Shaping a minibinder for a STAS/SEC14 domain protein

The target is a STAS/SEC14 domain-containing protein from Pseudomonadota, possibly a single domain of it. Its site offers a strand for backbone pairing, alongside hydrophobic and charged side chains.

Target sequence: MPDLDREFLIAFSTYDDVLRARVIGVRSLESTVGYWEAIAKELALCRSGGLLLVDELQGEELSASEWKTLVANMLGRGLDGVRIAHVKPFALDQIDYCERSATAAGLVARVFREEAQARRWLAGPGG

Starting binder, 65 residues: NNEEKGIRIKLKASPERRKEWAEILKEVVGLDVDPKTLDIYIEDLSPEIRKKVEEFVEEMKRRYQ

Predicted starting complex, target first:
Amino acid sequence: MPDLDREFLIAFSTYDDVLRARVIGVRSLESTVGYWEAIAKELALCRSGGLLLVDELQGEELSASEWKTLVANMLGRGLDGVRIAHVKPFALDQIDYCERSATAAGLVARVFREEAQARRWLAGPGG
Amino acid sequence: NNEEKGIRIKLKASPERRKEWAEILKEVVGLDVDPKTLDIYIEDLSPEIRKKVEEFVEEMKRRYQ
Repeated sequence: MPDLDREFLIAFSTYDDVLRARVIGVRSLESTVGYWEAIAKELALCRSGGLLLVDELQGEELSASEWKTLVANMLGRGLDGVRIAHVKPFALDQIDYCERSATAAGLVARVFREEAQARRWLAGPGG
Repeated sequence: NNEEKGIRIKLKASPERRKEWAEILKEVVGLDVDPKTLDIYIEDLSPEIRKKVEEFVEEMKRRYQ
């Protein structure tokens, strides 16, 4: 059986002091953990102060429990001091919960529907 | 000023999927890549190459739908 739920493509680029990551694939806990591991490695190399994540994984959102686990385990290790703009164009029904979980873990993270909004937030302290 | 200073593409995929992706990369972007490679860096990001990389990503996205 193909392991599509572990597969992903991630495209990294940088602009100013921001790492931009675009992710495609099938959404699962495994693919999401995998792409955050790839992000953490890339941030260690580029040391950007901001992350623009365009998450285009297909399928159902992670459960609230899985989101909390992901935030605690992956984001806290490589993301201290990094401003995270998470763009989810297809699934924002959990936006408030995602932001609360990240804030509770001590991260500076916001969720956006549109990349333009995320870029504005990353460009300024008040944005 | 270039908005982006290069693109790194990382693939987590089976060997069969990696071969498929390498063929699509050649067709869409014009890059000959080793399908055993899991980490591809494109440093010279002209507007034309950036557009072709985005087309590649969109094609791969369609295959997951």

All structures and binding effects here come from computer prediction, not laboratory measurement.

The binder lays its strand along target F8, I10 and F12, while its second helix covers target L9 and I24. Each round alters the reference, the best design so far, which is replaced only when a variant outranks it. Residues belong to the binder unless labelled as the target's.

Does L11F make the binder less sticky toward the target? Result: No, it is predicted to be about equally sticky. Leucine and phenylalanine both rest against target L9 from this strand position, and the ring brings no evident advantage.

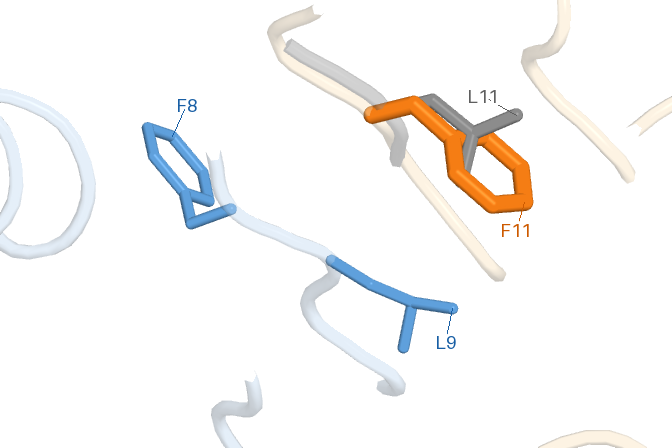
L11F beside target F8 and L9, with the old side chain gray, the new one orange and target residues blue. In every panel, a dashed line is a polar contact in that particular model; some don't hold up in repeat predictions, and the text doesn't count them.

Would I9W bind more weakly than the reference, or more strongly? Result: Far more weakly, by prediction. The strand's isoleucine touches target L9, whereas the tryptophan variant cannot be placed reliably on the target. The bulky ring may not fit.

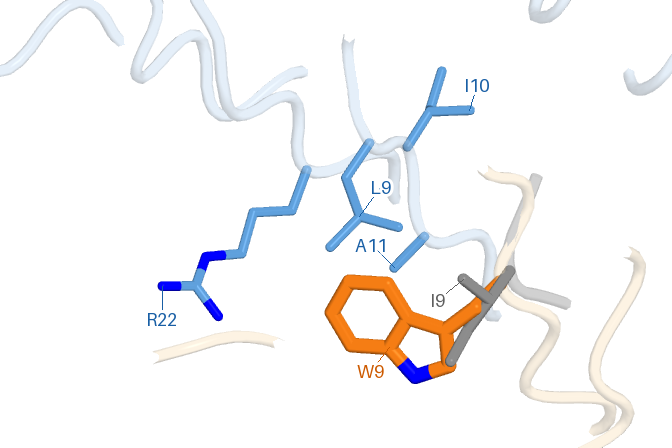
I9W with target L9, I10, A11 and R22.

Would swapping in K61M be an upgrade? Result: No, a predicted downgrade. On the second helix, methionine keeps contact with target I24 and removes a positive charge near target R22, but gives up the salt bridge to target E56. That bridge seems to outweigh the repulsion.

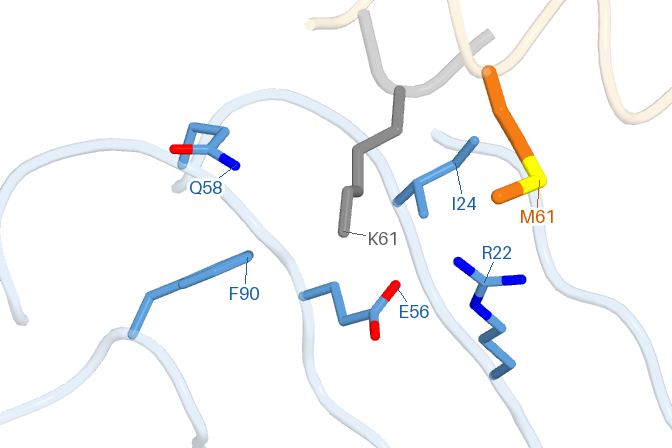
K61M with target R22, I24 and E56.

Does E3D retain, exceed or fall short of the reference's binding? Result: It roughly retains it in the model. The loop glutamate only grazes target T14 and Y15. Aspartate settles against target Y15 and pairs with target R119, but also nears the negative target D16, so the effects may cancel.

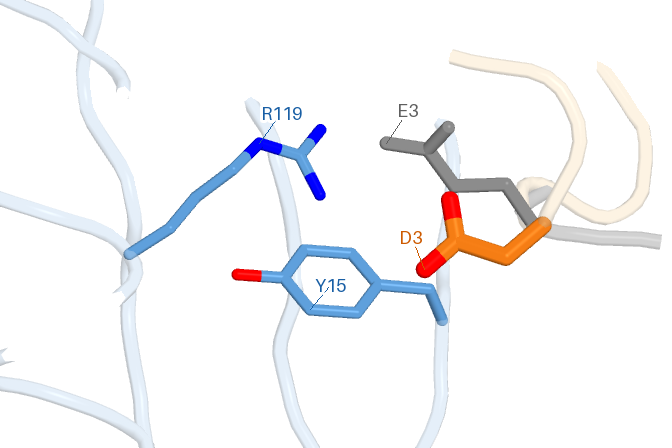
E3D with target Y15 and R119.

What would you expect from A13T? Result: Expect roughly unchanged binding. Threonine keeps this loop's contact with target E7 and adds a hydrogen bond to it. W21 gains one too, while the S14 backbone loses its own, suggesting a reshuffle with little net benefit.

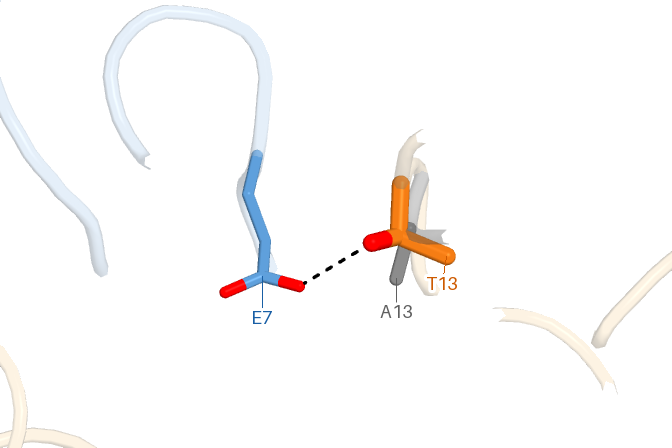
A13T with target E7.

Is binding lost with V57W? Result: No, predicted binding is gained, and this variant becomes the reference. From the second helix, valine reaches only target R22 and I24. Tryptophan keeps both and spreads across target L9, I10, A11 and V23, probably filling a largely hydrophobic space that valine leaves open.

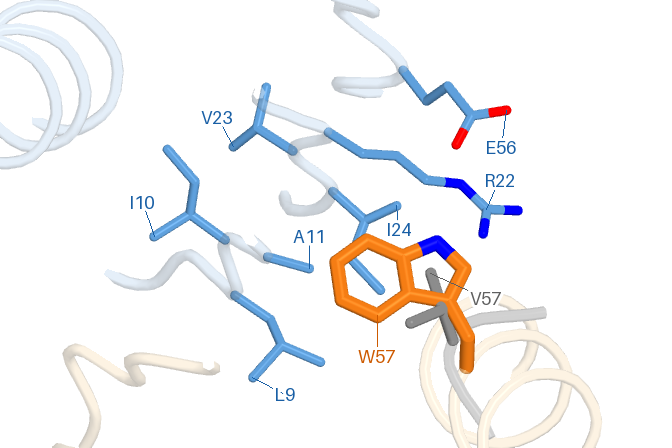
V57W with target L9, I10, A11, R22, V23 and I24.

Does the binder become less sticky with W21F? Result: No, it is modelled as stickier, and the change is carried forward. In the current reference, this first-helix tryptophan has no lasting contact with the target. Phenylalanine meets target L9, perhaps because a smaller side chain fits more easily here.

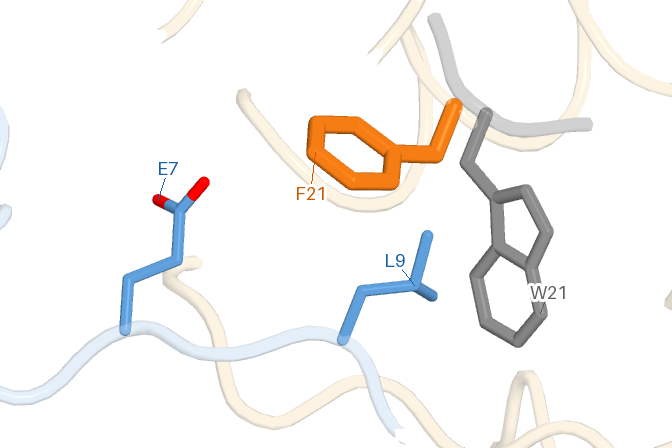
W21F with target E7 and L9.

Would Y64R bind more weakly or more strongly? Result: More weakly, according to the prediction. Near the end of the second helix, tyrosine hydrogen-bonds to target E7 and lies against target I24 and G25. Arginine forms a salt bridge with target E7 but leaves the other two, and E3 loses a bridge to target R119. Charge apparently cannot replace the ring's coverage.

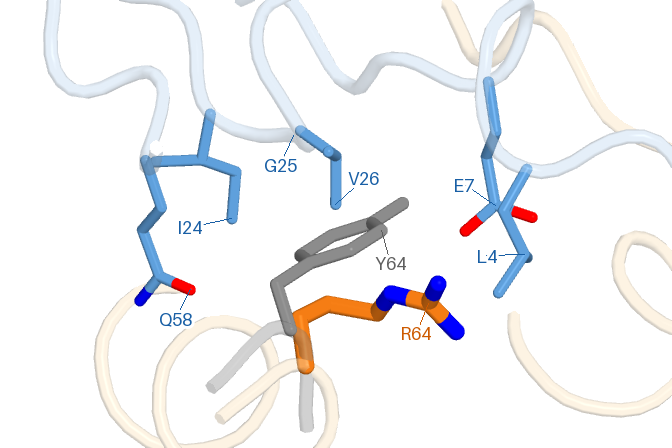
Y64R with target E7, I24 and G25.

Suppose K10E and K12I go in together: is that an upgrade? Result: No, the prediction is more of a wash. Both strand positions keep their backbone hydrogen bonds, and isoleucine still touches target F8. Position 10 loses its contact with target F12 and its salt bridge to target E42. Either these matter little or isoleucine compensates.

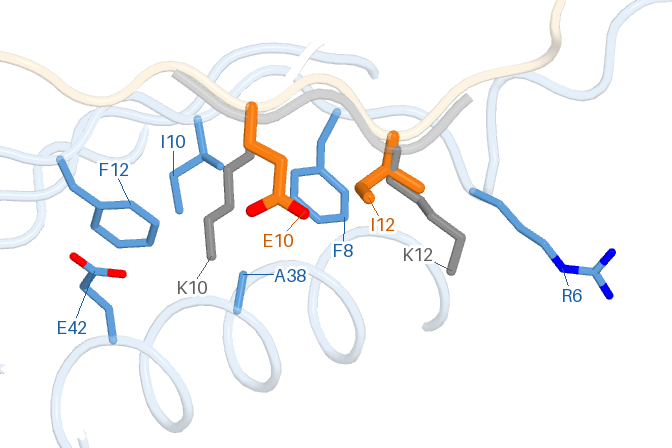
K10E and K12I with target F8, I10, F12 and E42.

Does K10F with F21N retain, exceed or fall short of the reference's binding? Result: It is predicted to exceed it, and both changes enter the reference. F10 keeps the backbone pairing and trades lysine's contacts with target F12 and E42 for hydrophobic contact with target F8 and I10. N21 lets go of target L9, as does I9, while R8 gains contact with target F12 and L11 with target E7. The new ring is a plausible cause, but neither change is tested alone.

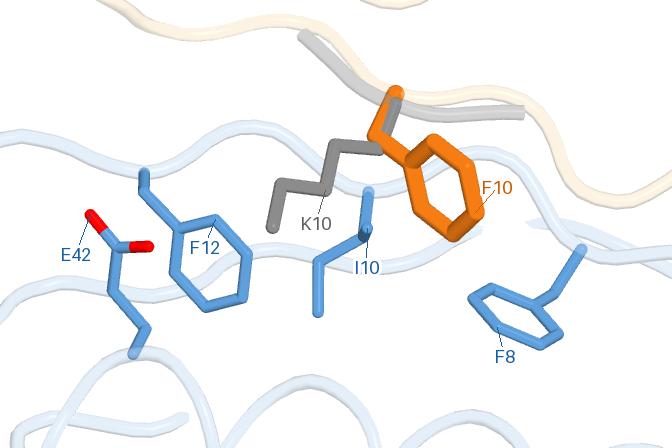
K10F with target F8, I10, F12 and E42.

What would you expect if E54Y were applied? Result: Expect much weaker binding. This second-helix glutamate forms a salt bridge with target R22, while tyrosine finds no stable partner. F10 also slips off target F8, and F56 off target L9, so the charge pair may help seat the wider interface.

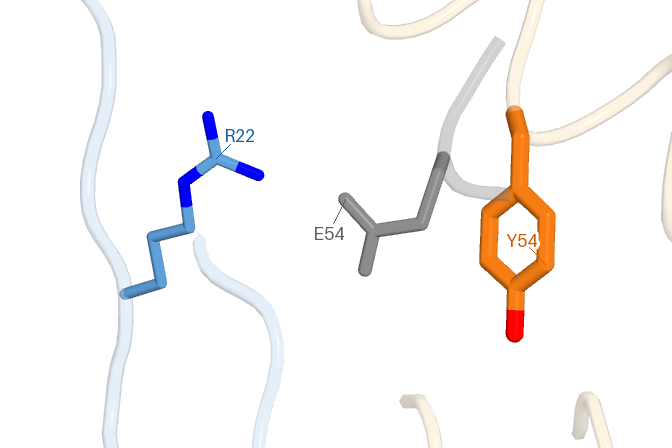
E54Y with target R22.

Is binding lost with K12W? Result: Yes, predicted binding declines sharply. Lysine and tryptophan both pair with the backbone of target F8 and lie against that residue. The contacts do not explain the drop.

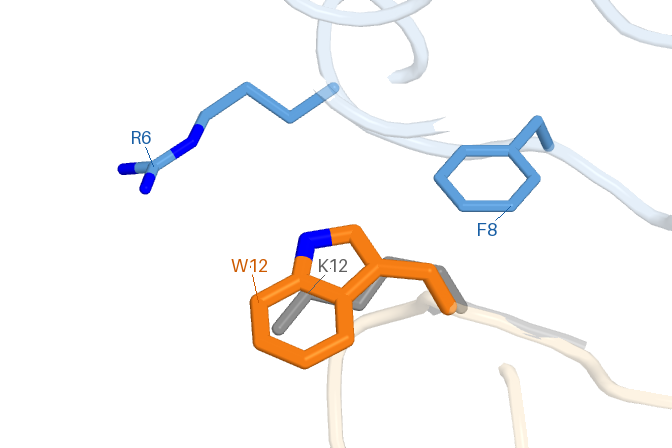
K12W with target R6 and F8.

Does R17K leave the binder less sticky? Result: Yes, far less sticky in the model. From the first helix, arginine rests on target E7 and forms a salt bridge with it. Lysine has the same charge yet only brushes target L4 and E7, and both L11 and Y64 lose hold of that glutamate. Arginine's longer reach and broad charged tip probably matter.

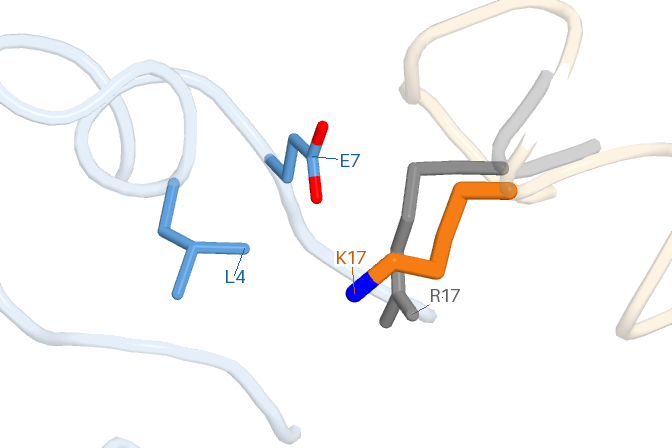
R17K with target L4 and E7.

Would Y64F bind more weakly than the reference, or more strongly? Result: More weakly, as computed. Phenylalanine keeps the ring's contacts and adds target L4 and F8, but lacks the hydroxyl that bonds to target E7. Together with Y64R, this suggests that both ring and hydroxyl contribute.

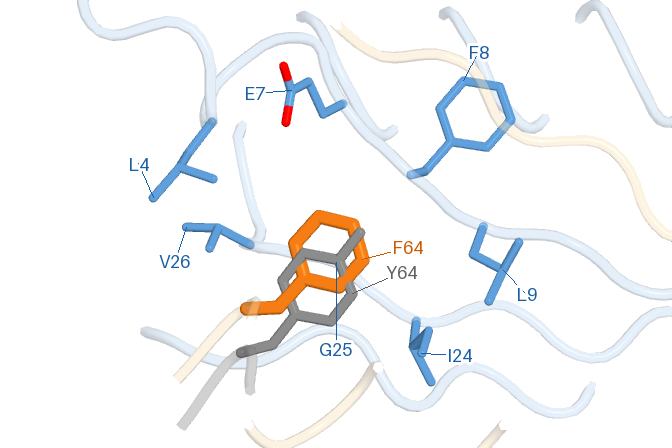
Y64F with target L4, E7, F8, I24 and G25.

Would swapping in A13Y be an upgrade? Result: No, a large predicted downgrade. Tyrosine extends beyond alanine's contact with target E7 to target F8 and L9, but L11 and Y64 lose their contacts with target E7. Since threonine is tolerated in an earlier round, the larger ring may be crowding its neighbours.

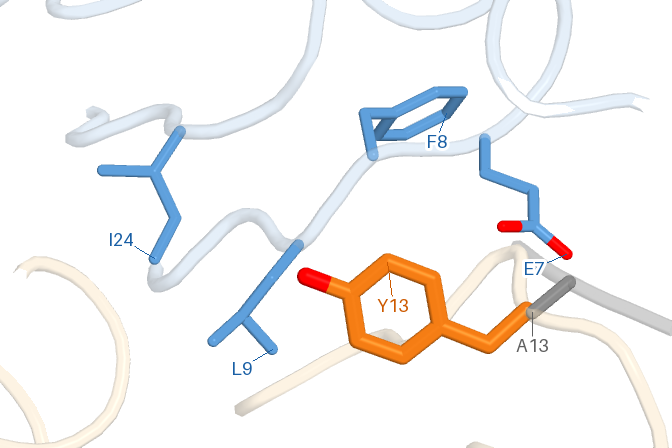
A13Y with target E7, F8, L9 and I24.

Does K12F with K61Y retain, exceed or fall short of the reference's binding? Result: It is predicted to fall far short. F12 on the binder keeps lysine's contacts with target F8. Y61 stays against target I24 but cannot form the salt bridge to target E56, and E54 loses its bridge to target R22. Other single changes at both positions also fare poorly, so either could contribute.

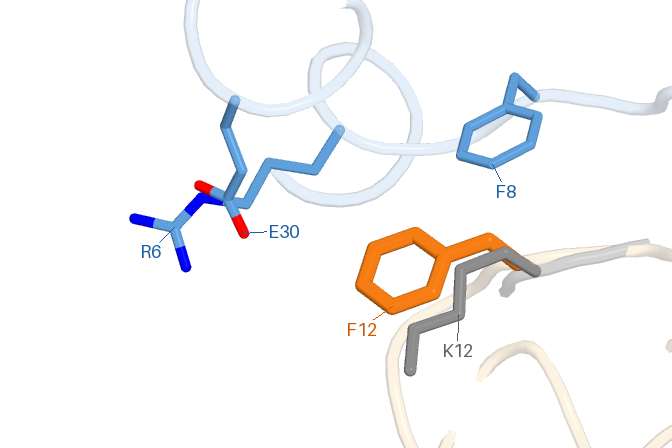
K12F with target R6, F8 and E30.

What would you expect from L11K combined with W57D? Result: Expect far weaker binding. No dependable bound arrangement emerges. In the reference, L11 touches target E7 and L9, and W57 covers the patch around target L9 and I24. Burying charges there is probably costly, though the two effects cannot be separated.

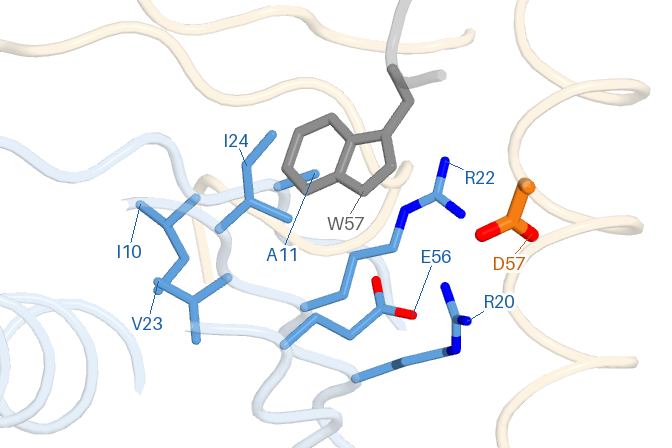
W57D laid onto the reference's pose, with target I10, A11, R22, V23 and I24.

The best design overall comes from the K10F and F21N round. It differs from the start by K10F, W21N and V57W, and is predicted to bind far better, with a confidently modelled interface.

Final binder: NNEEKGIRIFLKASPERRKENAEILKEVVGLDVDPKTLDIYIEDLSPEIRKKVEEFWEEMKRRYQ

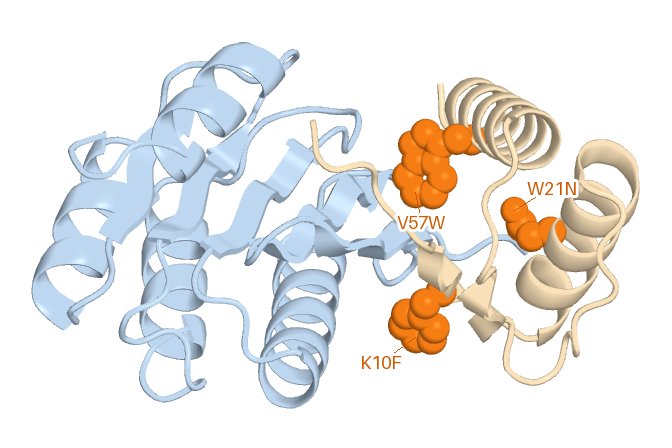
The final complex, with the target pale blue, the binder pale orange and side chains that differ from the start as orange spheres.

For this target, the predictions favor a strand whose positions 8, 10 and 12 pair with the backbone of target F12, I10 and F8, and a tryptophan at 57 covering the patch between target L9 and I24. Phenylalanine at 10 does well, at least alongside asparagine at 21. Around this core they favor specific polar partners: arginine at 17 and tyrosine at 64 for target E7, glutamate at 54 for target R22, and lysine at 61 for target E56.

They disfavor bulky aromatics at 9, 12 and 13, charges placed together at 11 and 57, and changes that give up those polar partnerships, even when the new side chain touches more of the target.